Q: What is the target, and where on it does the binder sit?

A: It is a Pseudomonadota protein containing a DNA endonuclease domain like that of CD-NTase associated protein 4. The site is mostly helical, with adjoining loops, and mixes hydrophobic side chains with charged ones.

Q: Here is the target sequence: MQQESCMADTKREKINHEMPLIQCFKLVITSDATFGIKNEINIGNDSAACSDIEYISNSDEYLIIEAKSHESKDAYNTRHKIFGQLLKEHGKTSASRTEHNSSIALGVLIPKDKTSSGKSNTKKSGYDFYRDGYSDIPENLFSGFGKLAKVKYVFLCSVENKTVDVYTWVGFHRGEKPIHSVQPPSASTIRD

And the starting design, a 64-residue minibinder: MEISEEEREQIGKQKDFIIMLMEEAYDALQEFPEEQREKLIKIVAEVLGISEEEVWEMLEEIAK

Structure prediction before any mutation:
Amino acid sequence: MQQESCMADTKREKINHEMPLIQCFKLVITSDATFGIKNEINIGNDSAACSDIEYISNSDEYLIIEAKSHESKDAYNTRHKIFGQLLKEHGKTSASRTEHNSSIALGVLIPKDKTSSGKSNTKKSGYDFYRDGYSDIPENLFSGFGKLAKVKYVFLCSVENKTVDVYTWVGFHRGEKPIHSVQPPSASTIRD
Amino acid sequence: MEISEEEREQIGKQKDFIIMLMEEAYDALQEFPEEQREKLIKIVAEVLGISEEEVWEMLEEIAK
Repeated sequence: MQQESCMADTKREKINHEMPLIQCFKLVITSDATFGIKNEINIGNDSAACSDIEYISNSDEYLIIEAKSHESKDAYNTRHKIFGQLLKEHGKTSASRTEHNSSIALGVLIPKDKTSSGKSNTKKSGYDFYRDGYSDIPENLFSGFGKLAKVKYVFLCSVENKTVDVYTWVGFHRGEKPIHSVQPPSASTIRD
Repeated sequence: MEISEEEREQIGKQKDFIIMLMEEAYDALQEFPEEQREKLIKIVAEVLGISEEEVWEMLEEIAK
């Protein structure tokens, strides 16, 4: 009677929107000099006990990243659930997290691409979708949450273009440019 | 004591965030062992600038 197998339909629907995002993130980020994967703890595990993405980066940060789609019709709830998910991950313990406690950095992975549903003039990138809900949060509360819960990054991944943009938590809220971007090399240029 | 429209809007945005965070904290607490719940309560109290006792009182209200 464990919930993990019984949750398959609901969790697979979210995983089907989020799993391609997670897999693309892994593909794009793996070799990056700063945010690349030095040691993988888990990525893409669909167990409720596991975070979506957990690894030690090439800069020696212990990254714990929760992925969230923007395909839901309940935009208000979707944006709010990120805060709950970050609180849950901050509160979890493990031997690996205890060993690396001083280098823990939480993050959120959201899609850069526009939503697949709705009319074309109302489709939103993940940047617009999440900032539409977050820009009204007072800066001291948004930044205070990140500081106290150790939320450092927002990652935007384009599955279409195979890119990852990295924002600071505070910079994302303020509408600042990403602090880092990973793009694939031009395949035709490289081959020629 | 009258407050400006801008001040009223900022108070509303703060209230909206507080309500949202308390509801998410309530949901998150359901997944923690009792001794680990205190860590989450301290975080929420510090983010909101209120006492831990006030956080517990708000959570009890949400549970109704």

How do they meet?

A: All structures and binding effects here are computed, not measured. The binder's first helix runs from the target's Asp136 and Pro138, past Phe83, to Lys81 and Lys88. A loop leads into its second helix, which meets the target's His90, Phe145 and Leu148. Each trial makes replacements in the binder and is compared with the reference, the best design so far.

Q: What does Met20→Thr do to the starting design?

A: It is predicted to bind more weakly. Met20, in the first helix, lies against the target's His80 and Phe83. The variant cannot be placed reliably, but short, branched threonine probably lacks the reach for those rings.

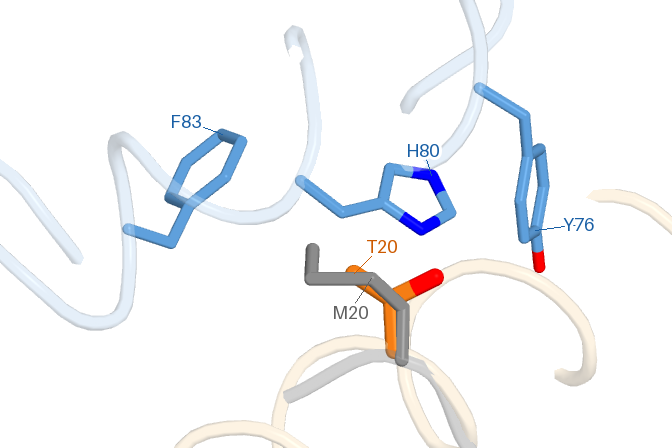
Met20→Thr beside the target's Tyr76, His80 and Phe83, with the old side chain gray, the new one orange and target residues blue. Only one of the repeated predictions is pictured each time, with dashes for its possible hydrogen bonds; some don't hold up in repeat predictions, and the text doesn't count them.

Q: And Glu24→Arg + Ala28→Lys, further along that helix?

A: This pair is predicted to bind much more weakly. Glu24 forms a salt bridge with the target's Lys81, and Ala28 rests against its Lys88. No dependable complex emerges, though positive charges facing lysines suggest repulsion.

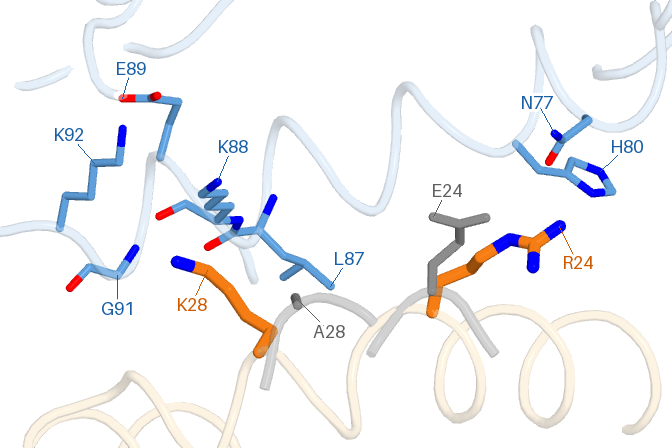
Glu24→Arg + Ala28→Lys with target residues including His80, Lys88 and Glu89.

Q: What about Glu24→Tyr + Ala28→Tyr + Lys39→Leu?

A: The design is expected to bind far more weakly. Leucine cannot make the side-chain hydrogen bond from Lys39, in the second helix, to the backbone of the target's His90. The tyrosines may also crowd the target helix around Gly84 and Lys88, but the variant's position is too uncertain to tell.

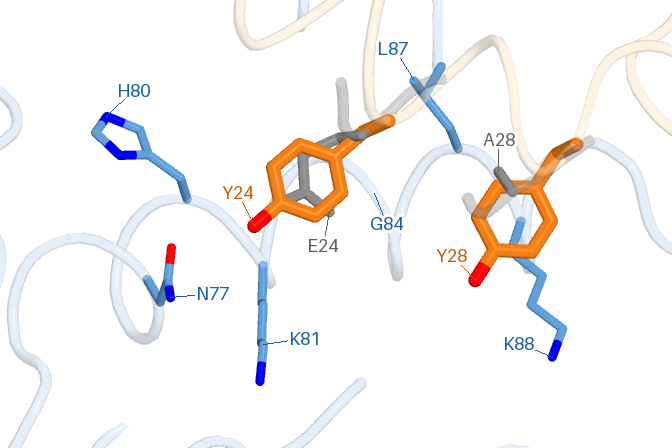
Glu24→Tyr + Ala28→Tyr near the target's His80, Lys81, Gly84 and Lys88.

Q: How does Ala25→Val + Phe32→His + Glu46→Ser fare?

A: It is predicted to bind more weakly. In the reference, Ala25 grazes the target's Leu87, the loop residue Phe32 covers Lys88 and Gly91, and Glu46 leans on Leu148. A more polar ring and a short serine could reduce that coverage, although no trustworthy model shows it.

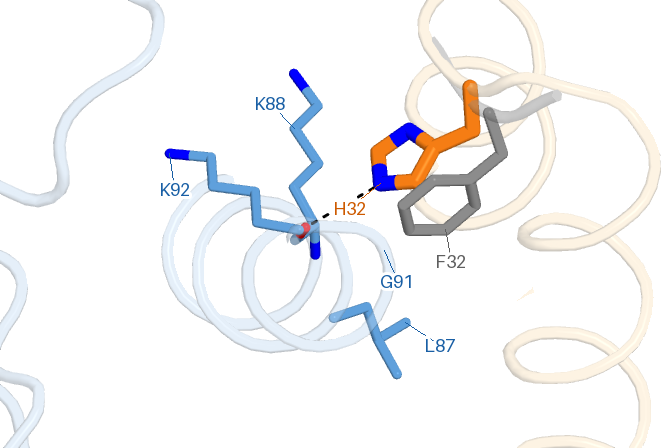
Phe32→His beside the target's Leu87, Lys88, Gly91 and Lys92.

Q: What comes of Leu21→Lys + Ala28→Glu?

A: The prediction is that it binds much more weakly, and its placement is unresolved. Leu21 contacts the target's Phe145, so lysine would bring a charge into a hydrophobic patch. Glutamate might pair with the target's Lys88, but it also needs more room than alanine.

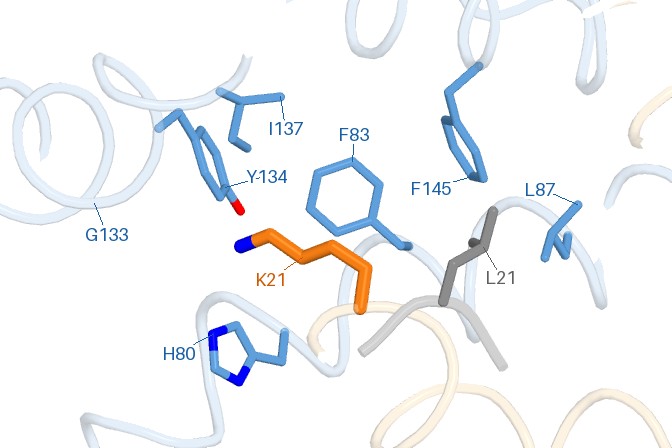
Leu21→Lys among target residues including Phe83, Leu87, Ile137 and Phe145.

Q: And two histidines, Phe17→His + Glu24→His?

A: That design, too, is predicted to bind far more weakly. Phe17 nestles among the target's Phe83, Ile137 and Leu141, nonpolar surroundings that probably suit histidine poorly. Glu24's negative charge also goes. With no reliable structure, the effects cannot be separated.

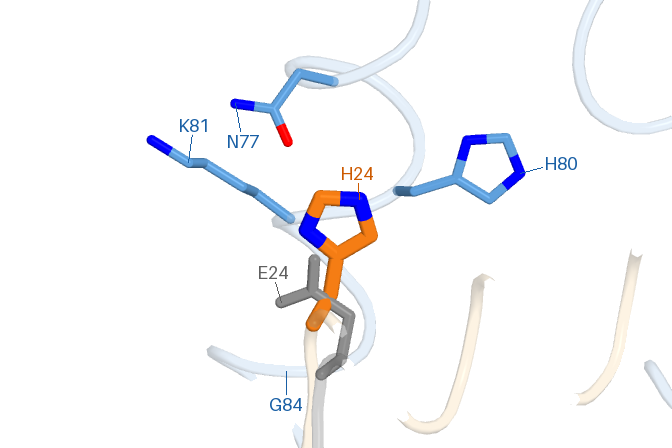
Glu24→His near the target's Asn77, His80, Lys81 and Gly84.

Q: What happens with Glu24→Gln + Lys39→Pro?

A: It is predicted to bind more tightly and becomes the reference. Gln24 stays against the target's His80 and Gly84, but the salt bridges to Lys81 from binder positions 24 and 27 both disappear. Pro39 gives up the hydrogen bond to the target's His90 and makes no lasting contact. These losses do not explain the gain, and neither replacement can be credited alone.

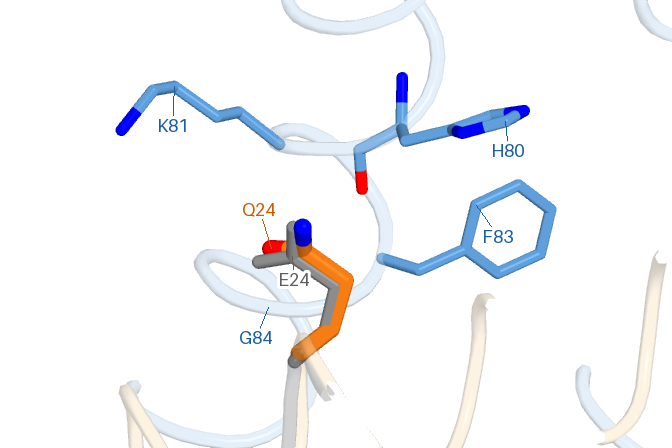
Glu24→Gln beside the target's His80, Lys81, Phe83 and Gly84.

Q: From there, what does Phe17→Met + Val47→Ile do?

A: It is modelled as binding much more weakly, with no clear docking position. Methionine removes the ring from the target's Phe83, Ile137 and Leu141, while isoleucine enlarges a second-helix residue touching Phe145 and Leu148. Both are hydrophobic, so shape probably matters as well.

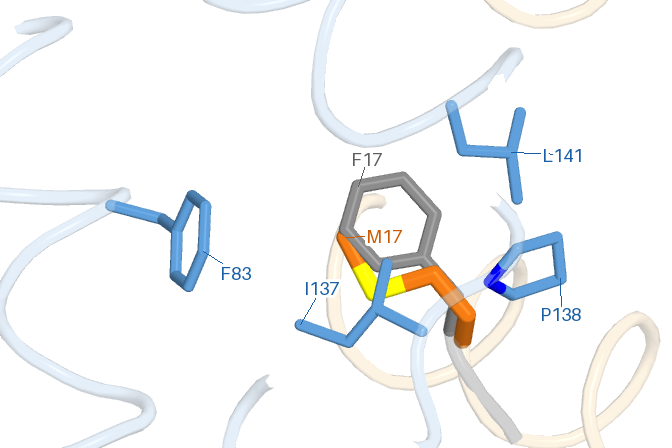
Phe17→Met among the target's Phe83, Ile137, Pro138 and Leu141.

Q: And Met22→Ile alone?

A: This one is predicted to bind more tightly, so it is the new reference. Neither side chain at this first-helix position consistently touches the target, but the binder's Val44 now reaches the target's Leu87. The effect seems indirect, perhaps through how the binder's helices settle together.

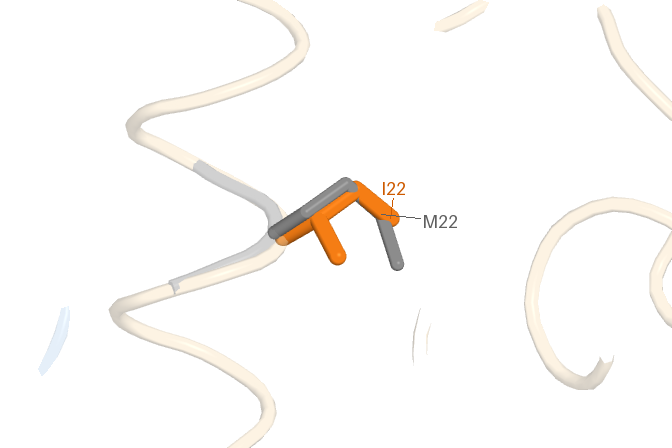
Met22→Ile, with no target residue close enough to be drawn.

Q: What about Leu40→Tyr, in the second helix?

A: With tyrosine, the design is expected to bind more weakly. Leu40 sits against the target's Leu87, whereas Tyr40 meets Lys88 and Gly91. The binder's Lys13 also loses its salt bridge to the target's Asp136, and Glu46 leaves the target's Leu148. The larger ring appears to shift the whole binder.

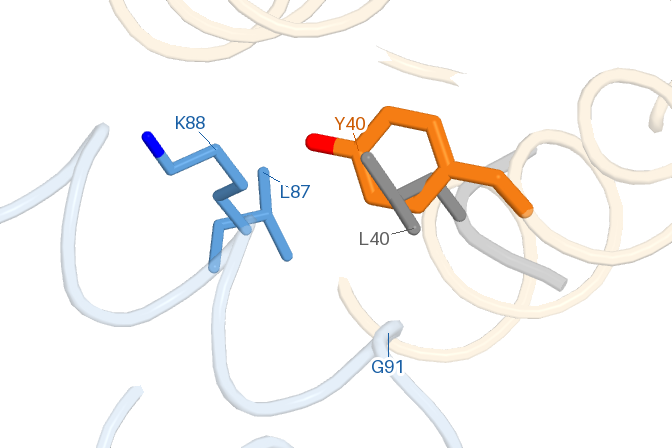
Leu40→Tyr near the target's Leu87, Lys88 and Gly91, with the old binder laid onto the new pose.

Q: How does Val47→Phe turn out?

A: It is predicted to bind far more weakly. The ring keeps valine's contacts with the target's Phe145 and Leu148 and adds Gly144, but the binder's Val44 loses the target's Leu87. Extra bulk may prop the second helix away from the surface.

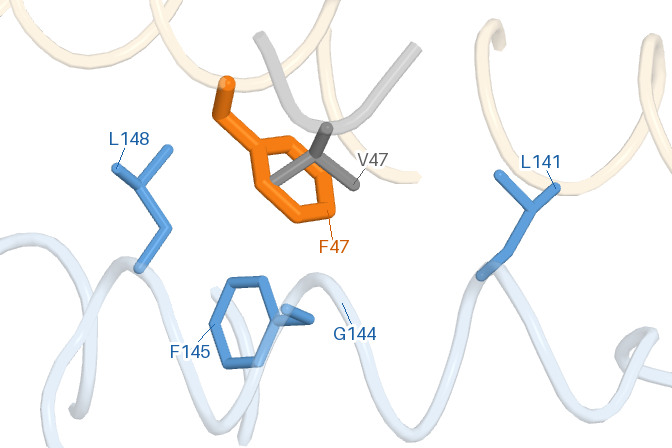
Val47→Phe beside the target's Leu141, Gly144, Phe145 and Leu148.

Q: And Phe17→Trp + Asp27→Glu + Ile43→His?

A: Together they are computed to bind much more weakly. Trp17 keeps phenylalanine's partners and adds the target's Phe145, while position 27 stays out of contact. His43 hydrogen-bonds to the target's His90 and touches Gly91, but abandons Leu148. The binder's Gln24 gains a hydrogen bond to the target's Lys81 backbone but leaves Gly84, and the Lys13 salt bridge breaks. The new contacts may come at the expense of overall fit.

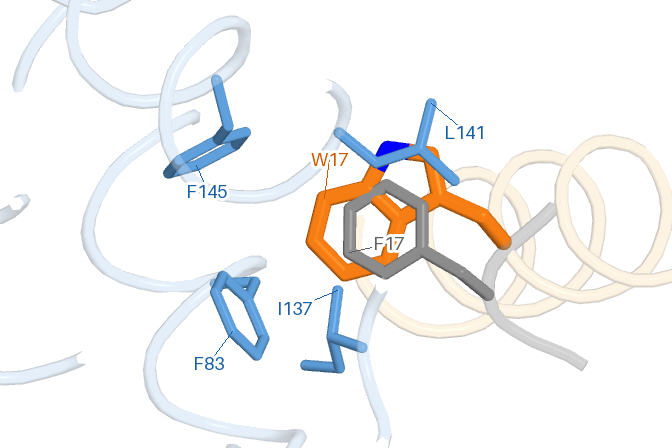
Phe17→Trp among the target's Phe83, Ile137, Leu141 and Phe145.

Q: What does Ala28→Leu do by itself?

A: The variant is predicted to bind far more weakly. Leucine reaches the target's Gly84 and Leu87 as well as Lys88. However, the binder's Glu31 no longer nestles against Lys88, and Phe32 comes off the target's Gly91 and Lys92. Leucine probably acts as a wedge, which fits the poor results of every trial that enlarges Ala28.

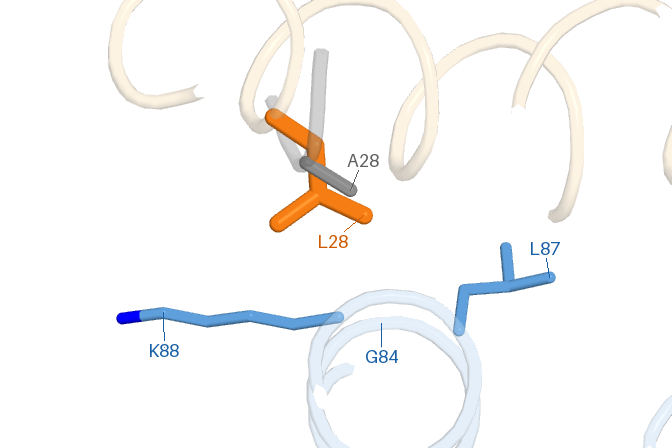
Ala28→Leu beside the target's Gly84, Leu87 and Lys88.

Q: What about Phe17→Trp + Phe32→Leu?

A: This combination is expected to bind much more weakly. Trp17 still meets the target's Phe83, Ile137 and Leu141, and Leu32 still meets Lys88, Gly91 and Lys92. The binder's Gln36 even gains a hydrogen bond to the target's Thr93, so the contacts leave the drop unexplained.

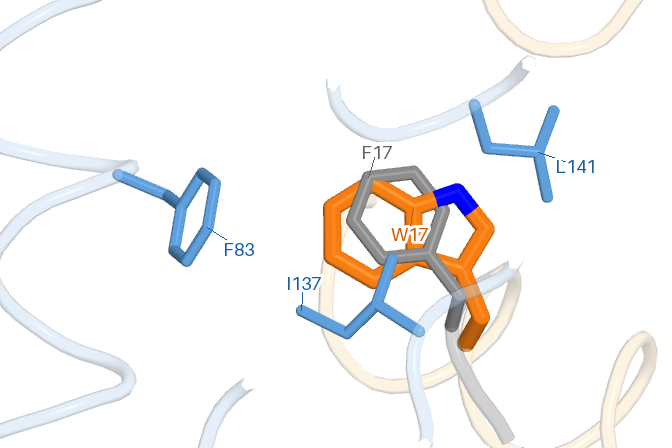
Phe17→Trp with the target's Phe83, Ile137 and Leu141.

Q: And Met20→Tyr + Ile43→Phe?

A: Predictions have it binding far more weakly, without a settled arrangement on the target. Met20 fits against the target's His80 and Phe83, and Ile43 against His90 and Leu148. Rigid rings may be too bulky for one or both spaces.

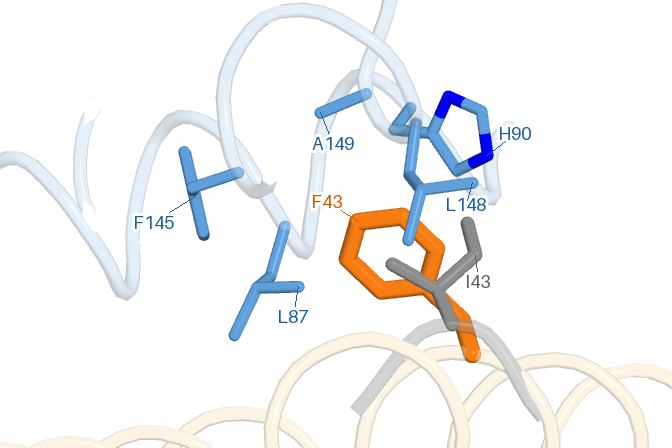
Ile43→Phe near the target's Leu87, His90, Phe145, Leu148 and Ala149.

Q: What follows from Gln10→Tyr + Pro33→Asn + Gly49→Ala?

A: The design is predicted to bind more tightly, and all three replacements enter the reference. Gln10, in the first helix, only brushes the target's Pro138, whereas Tyr10 rests on it and hydrogen-bonds to Asn140. Loop positions 33 and 49 stay off the target, yet the binder's Gln36 gains a hydrogen bond to the target's Gly91 backbone, and Pro39 now touches His90. Tyrosine is a plausible contributor, but the loop changes could matter too.

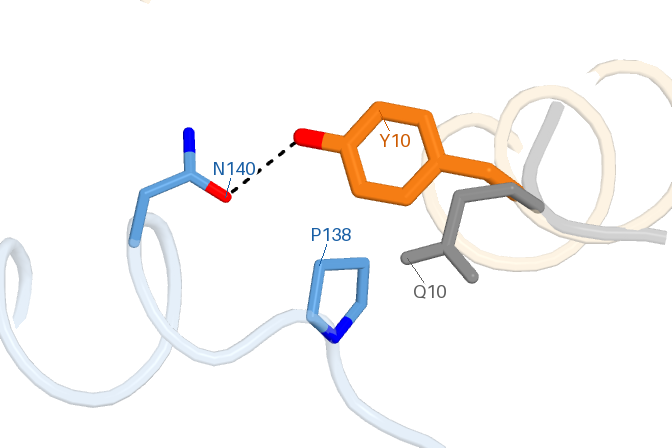
Gln10→Tyr beside the target's Pro138 and Asn140.

Q: How does Gln24→Met + Phe32→Leu compare?

A: It is predicted to bind more weakly. Met24 keeps the target's His80 but trades Gly84 for Lys81, and Leu32 holds Lys88 while losing Gly91 and Lys92. Despite some new contacts elsewhere, the binder's Phe17 leaves the target's Phe83 and the Lys13 salt bridge is lost, suggesting a less favorable seating.

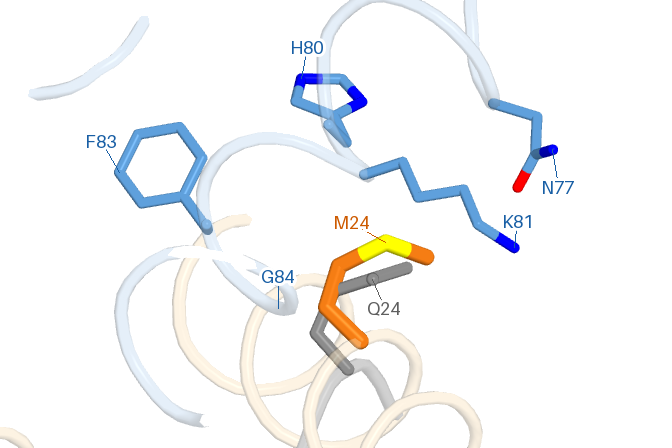
Gln24→Met near target residues including His80, Lys81 and Gly84.

Q: And Gln14→Arg + Gln24→Pro + Ile43→Ala?

A: It is expected to bind much more weakly, and no convincing complex forms. Arginine brings charge beside the target's Leu141, where Gln14 rests. Proline may kink the first helix, and alanine removes most of a side chain touching the target's Leu87, His90 and Ala149. Any of these could be responsible.

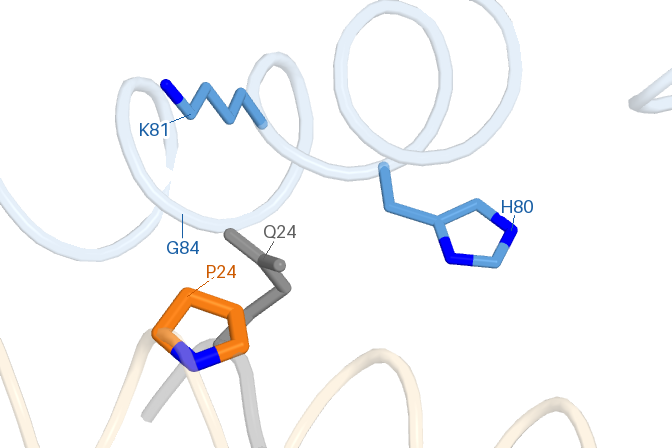
Gln24→Pro beside the target's His80, Lys81 and Gly84.

Q: Which design is best overall?

A: The one carrying Gln10→Tyr + Met22→Ile + Glu24→Gln + Pro33→Asn + Lys39→Pro + Gly49→Ala. It is predicted to bind much more tightly than the starting design, with a confidently modelled interface.

Its sequence is: MEISEEEREYIGKQKDFIIMLIEQAYDALQEFNEEQREPLIKIVAEVLAISEEEVWEMLEEIAK

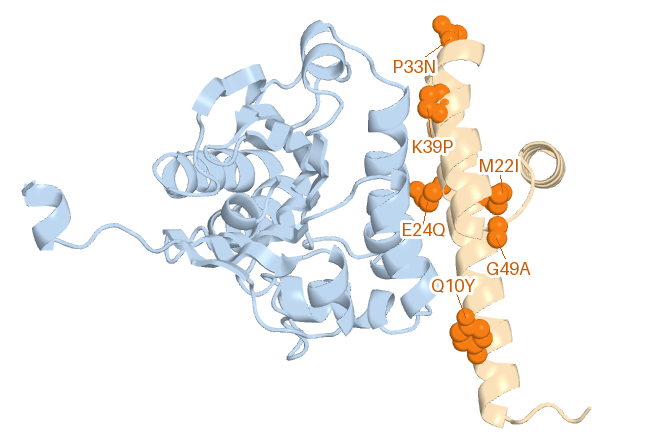
The whole final complex, with the target pale blue, the binder pale orange and side chains that differ from the start as orange spheres.

Q: So what does this target want from a binder?

A: The predictions favor a closely fitted hydrophobic center. On the first helix, that means Phe17 against the target's Phe83, Ile137 and Leu141, a long, flexible Met20 against His80 and Phe83, and Leu21 against Phe145. On the second, they favor aliphatic Leu40, Ile43, Val44 and Val47 across the target's Leu87, His90, Phe145 and Leu148. Position 28 is best kept small, with Phe32 covering the target's Lys88, Gly91 and Lys92.

Around the edges, the best design pairs Lys13 and Glu31 with the target's Asp136 and Lys88, and hydrogen-bonds Tyr10 and Gln36 to its Asn140 and Gly91. Neutral Gln24 is acceptable, so a salt bridge to the target's Lys81 appears dispensable. Behind the interface, isoleucine is favored over methionine at position 22.

The predictions argue most directly against extra bulk at binder positions 28, 40 and 47, and against shortening Met20 to threonine. Combined replacements also caution against altering Phe17, Phe32 or Ile43, burying charge at position 21, or facing the target's lysines with positive side chains. An added contact is a poor trade when it dislodges others.